Editing a minibinder against a bacterial DUF6306 protein

A helical surface that mixes aromatic and aliphatic side chains with charged ones poses a double problem: a binder must cover the nonpolar groups while accommodating the charges beside them. Such a site lies on the target here, a bacterial DUF6306 domain-containing protein, and its partner is a 79-residue minibinder. All structures and changes in binding come from computational assessment of predicted interfaces, and none is measured.

Target sequence: MEPALEEILNLLLESERAGVIALDSLVAQVENGELKHLLTTSREDEGTAVRELEDLIRSAGGIASQRIGPFAAKVAGAGALSQQLNLLIHGEEWVARKVEEALALATASGPIRDYLQKMARRHRFEVEWGRAELIRLMNTLQSAN

Starting binder sequence: MLDVFEVLSFYGHDPEDLERAFLEIAKELGLSPSEQERWLEKMEDYFFQIPIDPRLAKMSPEEFMRFLFDKLKDEVERR

Predicted structure:
């Protein structure tokens, strides 16, 4: 496996592990409803992505990192729920850019490229619904006041 | 980009103060708009990869931004 590609795949793996932890914390803070369902689904998808990235790296002869990225602690430290969700969305946008960098390295057809394209679509969807839910949450807080 | 300054404001700084500090240093260094974007990308990469450091919250916006430029100059200049 090319070292630059292995490095960025492991960065993505570490970021997805951190995402699972961040989403788990956010799920615990949200009352039952559409937002909690969306966060729970995203947590499940990121947990699946951790296993898929590990298998992908190992199958290509790489060494899967055992580290967890620092993002979860930053989300937890961002303040109120809306601020935590906002930082999560910025993190998803950052991950989306890293996936594009990985795609630029994975030029040959194959399982790595196919997976990265799937990952890119998932993160775009999560950014879109995250932005919409942040707006809805802010409107709800204004209505309660 | 204003979005990067929102992220960097995690340490308690006002995003507008961070942007002002960034632009002052960028002018001092003669950075083009594309060079500025490259620096902001590296600052964002740093934020998402480095653990929380409480010492950064004690800096002024100018001190914080100077720290980031100094910390990252080898990575940006290694082209």
């Amino acid at each position: 496996m090319e070292p630059a590609l292995e490095e960025i795949l492991n960065l993505l793996l570490e970021s997805e592990r951190a995402g699972v932890i961040a989403l788990d914390s956010l799920v615990a803070q949200v009352e039952n409803g559409e937002l909690k369902h969306l966060l729970t689904t995203s947590r499940e998808d990121e947990g699946t992505a951790v296993r898929e990235l590990e298998d992908l790296i190992r199958s290509a002869g790489g060494i899967a990192s055992q580290r967890i990225g620092p993002f979860a602690a930053k989300v937890a430290g961002a303040g109120a729920l809306s601020q935590q969700l906002n930082l999560l969305i910025h993190g998803e946008e950052w991950v989306a850019r890293k996936v594009e960098e990985a795609l630029a390295l994975a030029t040959a057809s194959g399982p790595i490229r196919d997976y990265l394209q799937k990952m890119a679509r998932r993160h775009r969807f999560e950014v879109e619904w995250g932005r919409a839910e942040l707006i809805r949450l802010m409107n709800t807080l204004q209505s309660a006041n | 980009m204003l979005d990067v300054f929102e992220v960097l404001s995690f340490y308690g700084h006002d995003p507008e103060d961070l942007e002002r500090a960034f632009l002052e240093i960028a002018k001092e260094l003669g950075l083009s708009p594309s060079e500025q974007e490259r620096w902001l990308e590296k600052m964002e990469d740093y934020f998402f990869q480095i653990p929380i450091d409480p010492r950064l919250a004690k800096m002024s916006p100018e001190e914080f931004m100077r720290f980031l430029f100094d910390k990252l100059k080898d990575e940006v200049e290694r082209r």

The binder meets the target through helix 1, helix 3 and the following loop. Each round edits the current lead, initially the starting design, and is judged against it. Residues belong to the binder unless marked as the target's.

Round 1 makes D45L in helix 3, where the aspartate hydrogen-bonds to target W94 and forms a salt bridge with target K98. The modelled interface deteriorates sharply, and the binder can no longer be placed reliably. Leucine can supply neither polar interaction, which probably explains the loss.

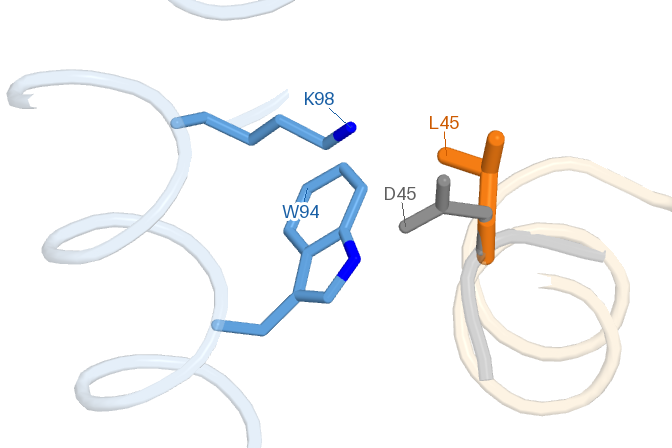
D45L beside target W94 and K98, with the old side chain gray, the new one orange and target residues blue. The close-ups each come from a single predicted structure, whose polar contacts are dashed; the discussion ignores those that don't recur across predictions.

Round 2 tries I50W in the loop, where the backbone hydrogen-bonds to target K74. The edit is predicted to be neutral and is set aside. The bond persists, as it needs no particular side chain. Elsewhere, Y11 gains a hydrogen bond to target K74, while F10 leaves target K74 and G77.

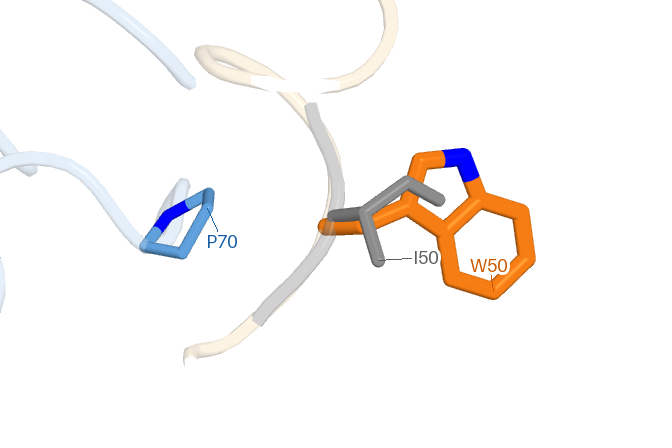
I50W near target P70.

In round 3, F48V replaces a helix 3 ring that lies against target F71, H90, G91 and W94. The predicted effect is negative, with no dependable binding arrangement. Glycine leaves room on a helix surface for a large neighbor, and valine is probably too short to fill it and reach the surrounding rings.

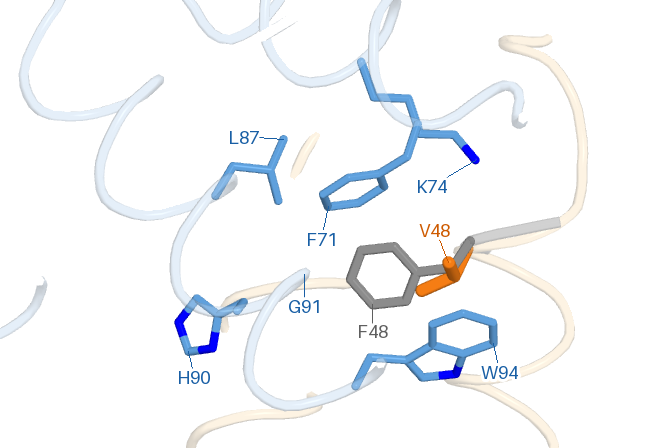
F48V among target F71, H90, G91 and W94.

Round 4 combines E44D/P51Y. E44 in helix 3 rests on target W94 and pairs with target R97, while P51 in the loop grazes target P70 and K74. The combination is expected to hurt, and the binder's placement becomes uncertain. Aspartate keeps the charge but may lack the reach, although losing the rigid proline could also matter.

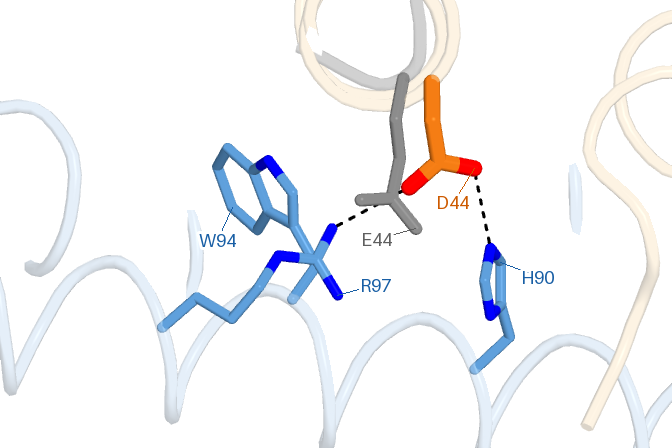
E44D beside target H90, W94 and R97.

Round 5 tests F10W/D45L. F10 in helix 1 contacts target K74, G77 and A78, and D45 bonds to target W94 and K98. The pair is predicted to be strongly deleterious and yields no trustworthy complex. D45L alone has a similar effect, so little can be learned about the tryptophan.

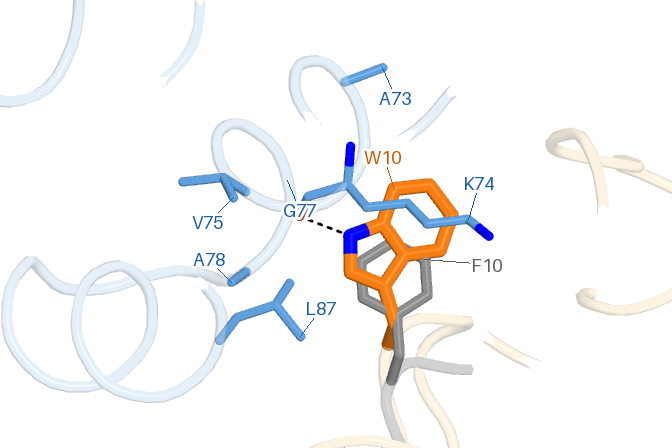
F10W near target K74, G77, A78 and L87.

Round 6 makes V7D/I52V. V7 in helix 1 touches target H90, and I52 in the loop touches target A73 and K74. The modelled interface is essentially unchanged, so the starting design remains the current lead. D7 gains a hydrogen bond to target H90 as E6 loses its own, V52 gives up target A73, and F48 reaches target L87. These shifts may cancel.

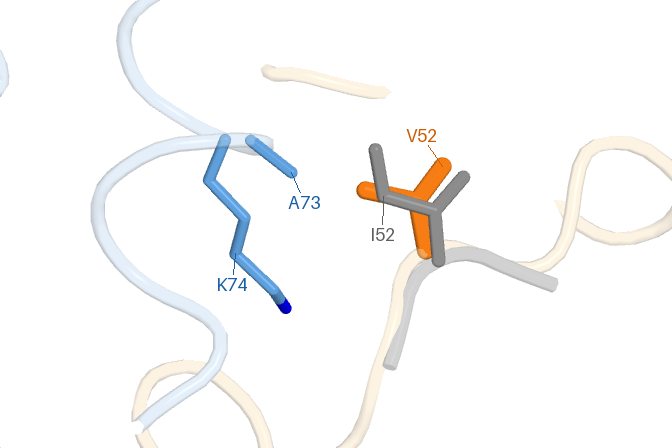
I52V beside target A73 and K74.

Round 7 introduces E41L in helix 3, where the glutamate sits close to target E101. The modelled interface improves, and the variant becomes the current lead. L41 makes no lasting target contact, so the likely benefit is relief of repulsion between negative charges. F10 also shifts from target K74 and G77 toward target Q83, and I52 loses target A73.

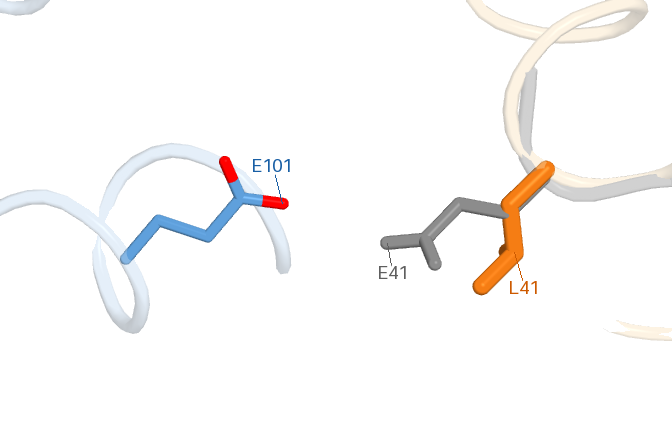
E41L near target E101.

In round 8, Q49Y/I50D alters a helix 3 glutamine lying against target L11 and W94, along with the loop residue whose backbone bonds to target K74. The predicted effect is neutral, and neither edit is kept. Y49 retains only target L11, D50 preserves the backbone bond, and I52 regains target A73. An acid at position 50 forms no salt bridge, perhaps because it points away from the lysine.

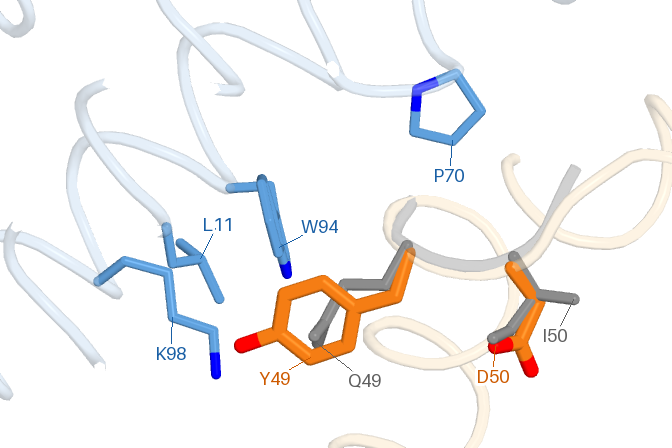
Q49Y/I50D with target L11, P70, W94 and K98.

Round 9 tries F10Y/P54S. F10 now sits against target A78, Q83 and L87, whereas P54 in helix 4 has no persistent target contact. The pair is expected neither to help nor to hurt and is not adopted. Y10 keeps the packing and hydrogen-bonds to target N86 and the backbone of target Q83. These bonds may only repay the cost of taking the hydroxyl out of water, or P54S may offset them.

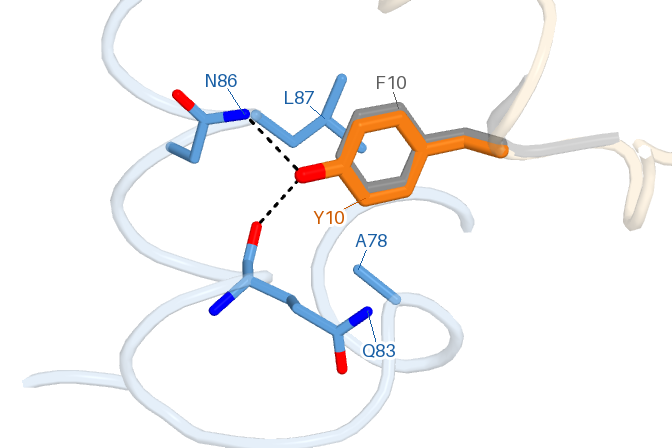
F10Y among target A78, Q83, N86 and L87.

Round 10 pairs Y46F/I52V. Y46 in helix 3 only brushes target K74, and I52 rests against that same lysine. The predicted effect is strongly negative. F46 has no stable contact, while V52 still meets the lysine. In helix 1, E6 stops packing against target H90, and F10 trades target Q83 and L87 for target K74 and G77. Since I52V is tolerated in round 6, the Y46 hydroxyl may support the geometry indirectly, but its role is not isolated.

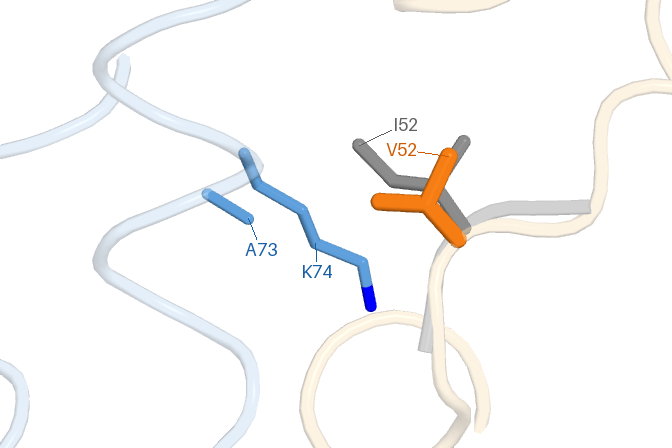
I52V with target A73 and K74.

Round 11 makes F47D in helix 3. The phenylalanine lies against target K74 and L87, and its backbone hydrogen-bonds to the lysine. The modelled interface deteriorates greatly, leaving no reliable placement. Aspartate is probably a poor cover for leucine and the hydrocarbon stem of lysine, even with a positive charge nearby.

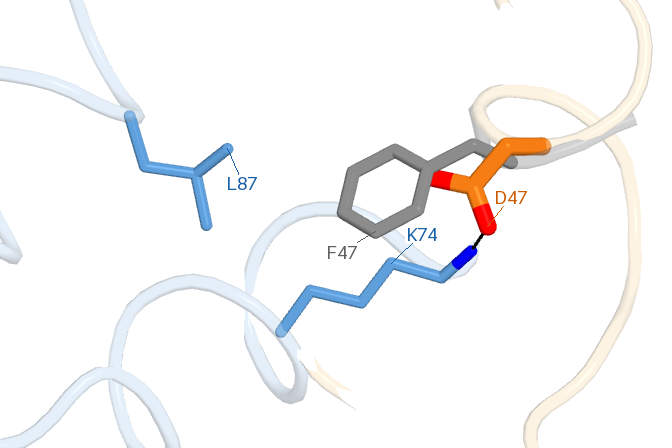
F47D beside target K74 and L87.

Round 12 tests F10Y/I50S, changing the ring on target A78, Q83 and L87 and the loop residue with a backbone bond to target K74. The pair is predicted to be beneficial and joins E41L in the current lead. Y10 again bonds to target N86 and the target Q83 backbone, S50 adds a side-chain hydrogen bond to target K74, and I52 recovers target A73. Comparison with round 9 suggests that the small polar serine contributes, though neither edit is tested alone.

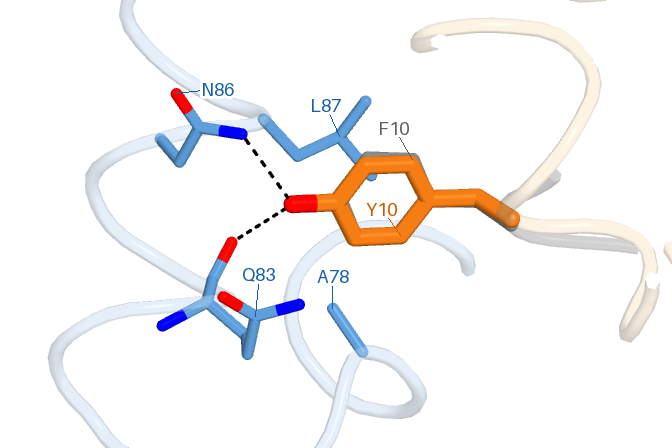
F10Y with target A78, Q83, N86 and L87.

Round 13 makes E6D/F47E. E6 in helix 1 hydrogen-bonds to target N86 and leans on target H90, while F47 covers target K74 and L87. The edits are expected to hurt badly, and no convincing complex emerges. This echoes the acid at position 47 in round 11, although shortening E6 may add to the damage.

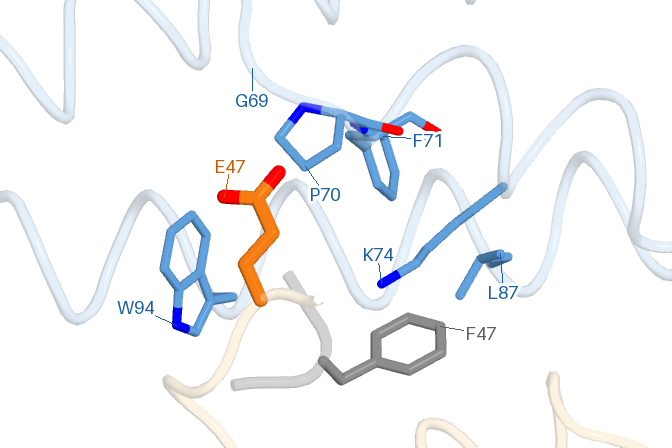
F47E, laid onto the earlier design's pose, near target F71, K74, L87 and W94.

In round 14, F48V/S50Y replaces the ring against target F71, H90, G91 and W94 and the serine bonded to target K74. The modelled interface deteriorates severely, and the binder's position is unresolved. F48V is already unfavorable alone, and exchanging serine for bulky tyrosine may compound the loss.

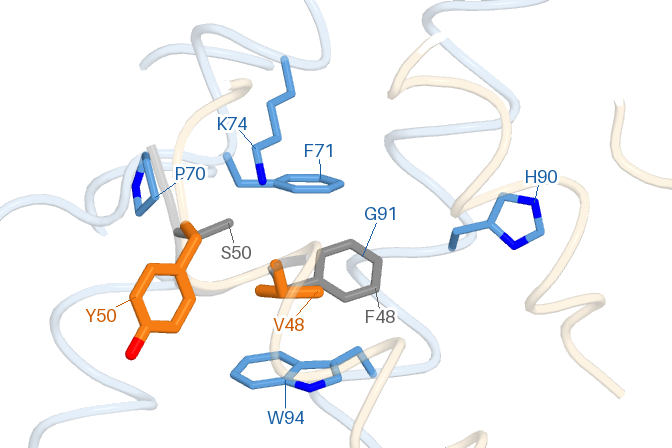
F48V/S50Y with target P70, F71, K74, H90, G91 and W94.

Round 15 tries Y10F/S50H, where Y10 bonds to target Q83 and N86 and S50 to target K74. The predicted effect is negative. F10 retains only packing on target A78 and L87, H50 keeps only the backbone bond, and I52 loses target A73. The hydroxyl groups therefore seem useful, though their separate shares remain unknown.

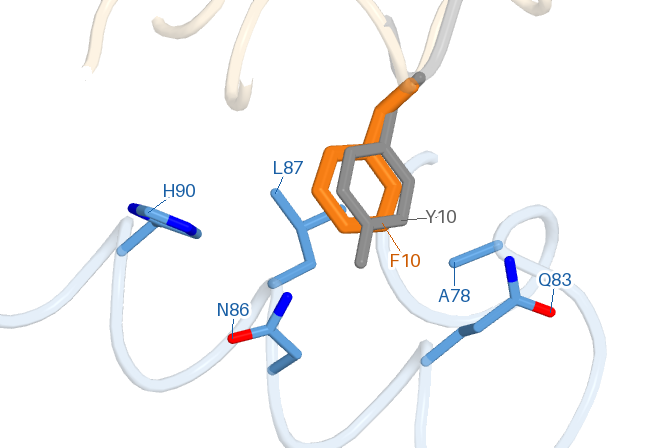
Y10F among target A78, Q83, N86 and L87.

Round 16 introduces V7L, at the helix 1 valine touching target H90. The edit is predicted to be highly deleterious. L7 still meets the histidine, but E6 loses target N86 and H90, and Y10 loses its bond to the target Q83 backbone, while Y11 gains one to target K74. The longer side chain probably nudges helix 1 out of position.

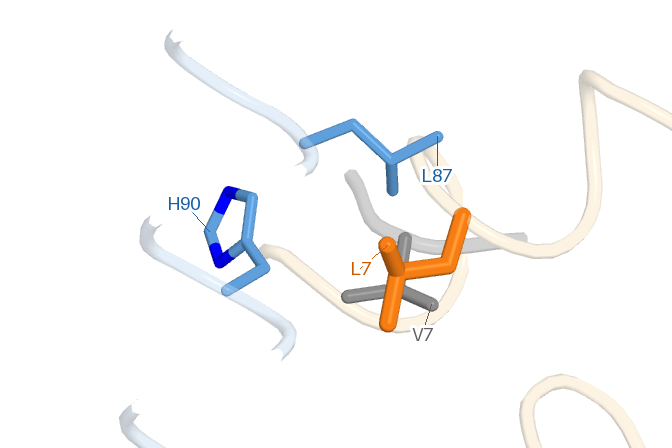
V7L beside target L87 and H90.

Round 17 combines D3L/Y46M. D3 in helix 1 touches target H90 near the like charge of target E93, and Y46 skims target K74. The modelled interface deteriorates markedly. L3 and M46 keep similar contacts, but E6 loses target N86 and H90, and S50 loses its side-chain bond to target K74. Any relief of repulsion is apparently outweighed. As in round 10, replacing Y46 is a possible but unproven cause.

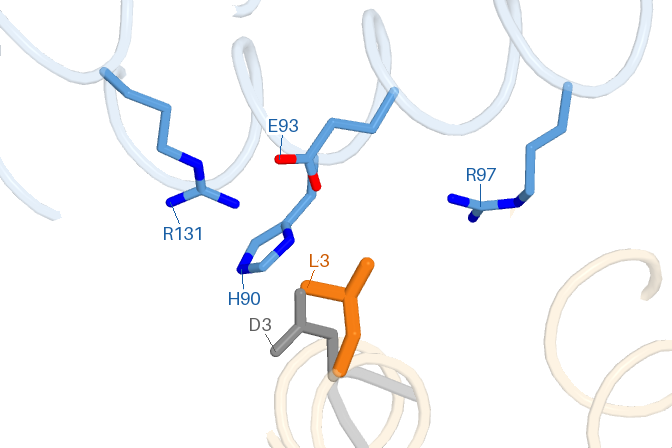
D3L near target H90, E93, R97 and R131.

Round 18 makes E6S/E44Y. E6 contacts target N86 and H90, and E44 contacts target W94 and R97. The pair is expected to hurt greatly. S6 scarcely reaches the histidine. Y44 lies on target W94 and bonds to the target H90 backbone but cannot form the salt bridge. Y10 also slides from target Q83 and N86 toward target K74 and G77, suggesting that one or both glutamates help align the binder.

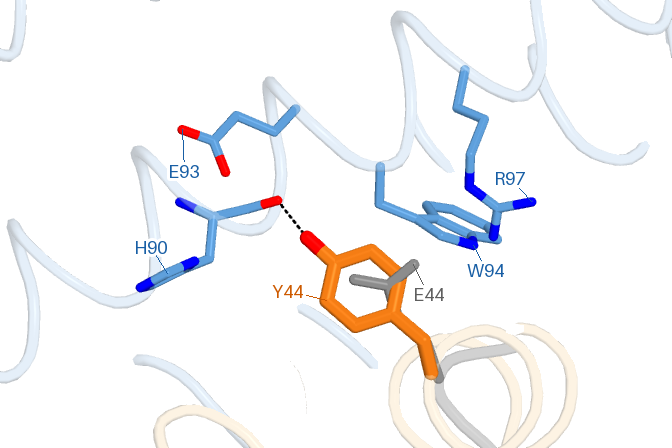
E44Y among target H90, E93, W94 and R97.

Round 19 tests Y11E/I52V. Y11 in helix 1 makes only glancing contact with target K74, and I52 sits on target A73 and K74. The modelled interface improves, and both edits enter the current lead. E11 forms a salt bridge with target K74, V52 preserves the loop's packing, and Y10 adds a hydrogen bond to the target Q83 side chain. The new charge pair is the likeliest reason, although a contribution from valine cannot be excluded.

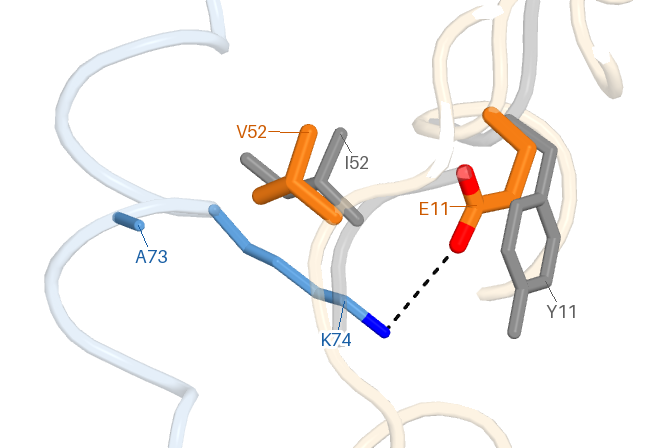
Y11E/I52V beside target A73 and K74.

The best design overall carries F10Y/Y11E/E41L/I50S/I52V. Its interface is modelled with confidence and is predicted to be far better than that of the starting design.

Final binder sequence: MLDVFEVLSYEGHDPEDLERAFLEIAKELGLSPSEQERWLLKMEDYFFQSPVDPRLAKMSPEEFMRFLFDKLKDEVERR

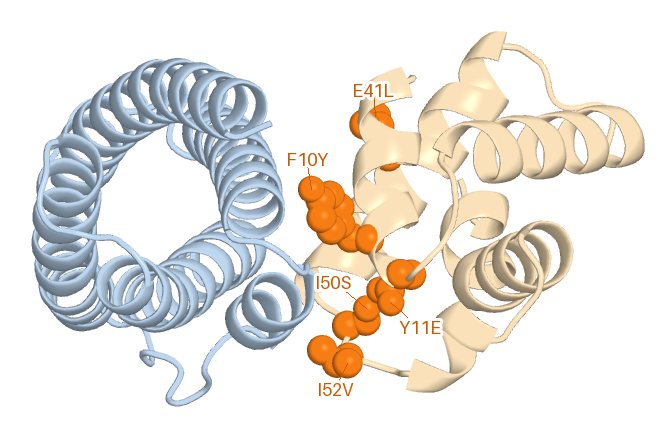
The final complex, with the target pale blue, the binder pale orange and the side chains that differ from the start as orange spheres.

For this target, the predictions favor a binder with an aromatic center and well-placed polar groups around it. In helix 3, F47 covers target K74 and L87, and F48 lies among target F71, H90, G91 and W94. Beside them, E44 and D45 supply acids for target R97 and K98, while position 41 does better uncharged near target E101. In helix 1, the favored set is glutamate at 6 and compact valine at 7 against target H90, tyrosine at 10 for target Q83 and N86, and glutamate at 11 for target K74. The loop engages the same lysine through position 50, where several side chains are tolerated and serine adds a hydrogen bond, and through a branched aliphatic residue at 52.

The predictions argue against an acid at 47, a small side chain such as valine at 48, and leucine at 45 or 7. They also suggest leaving E6, E44 and Y46 intact, though that advice rests on paired edits alone.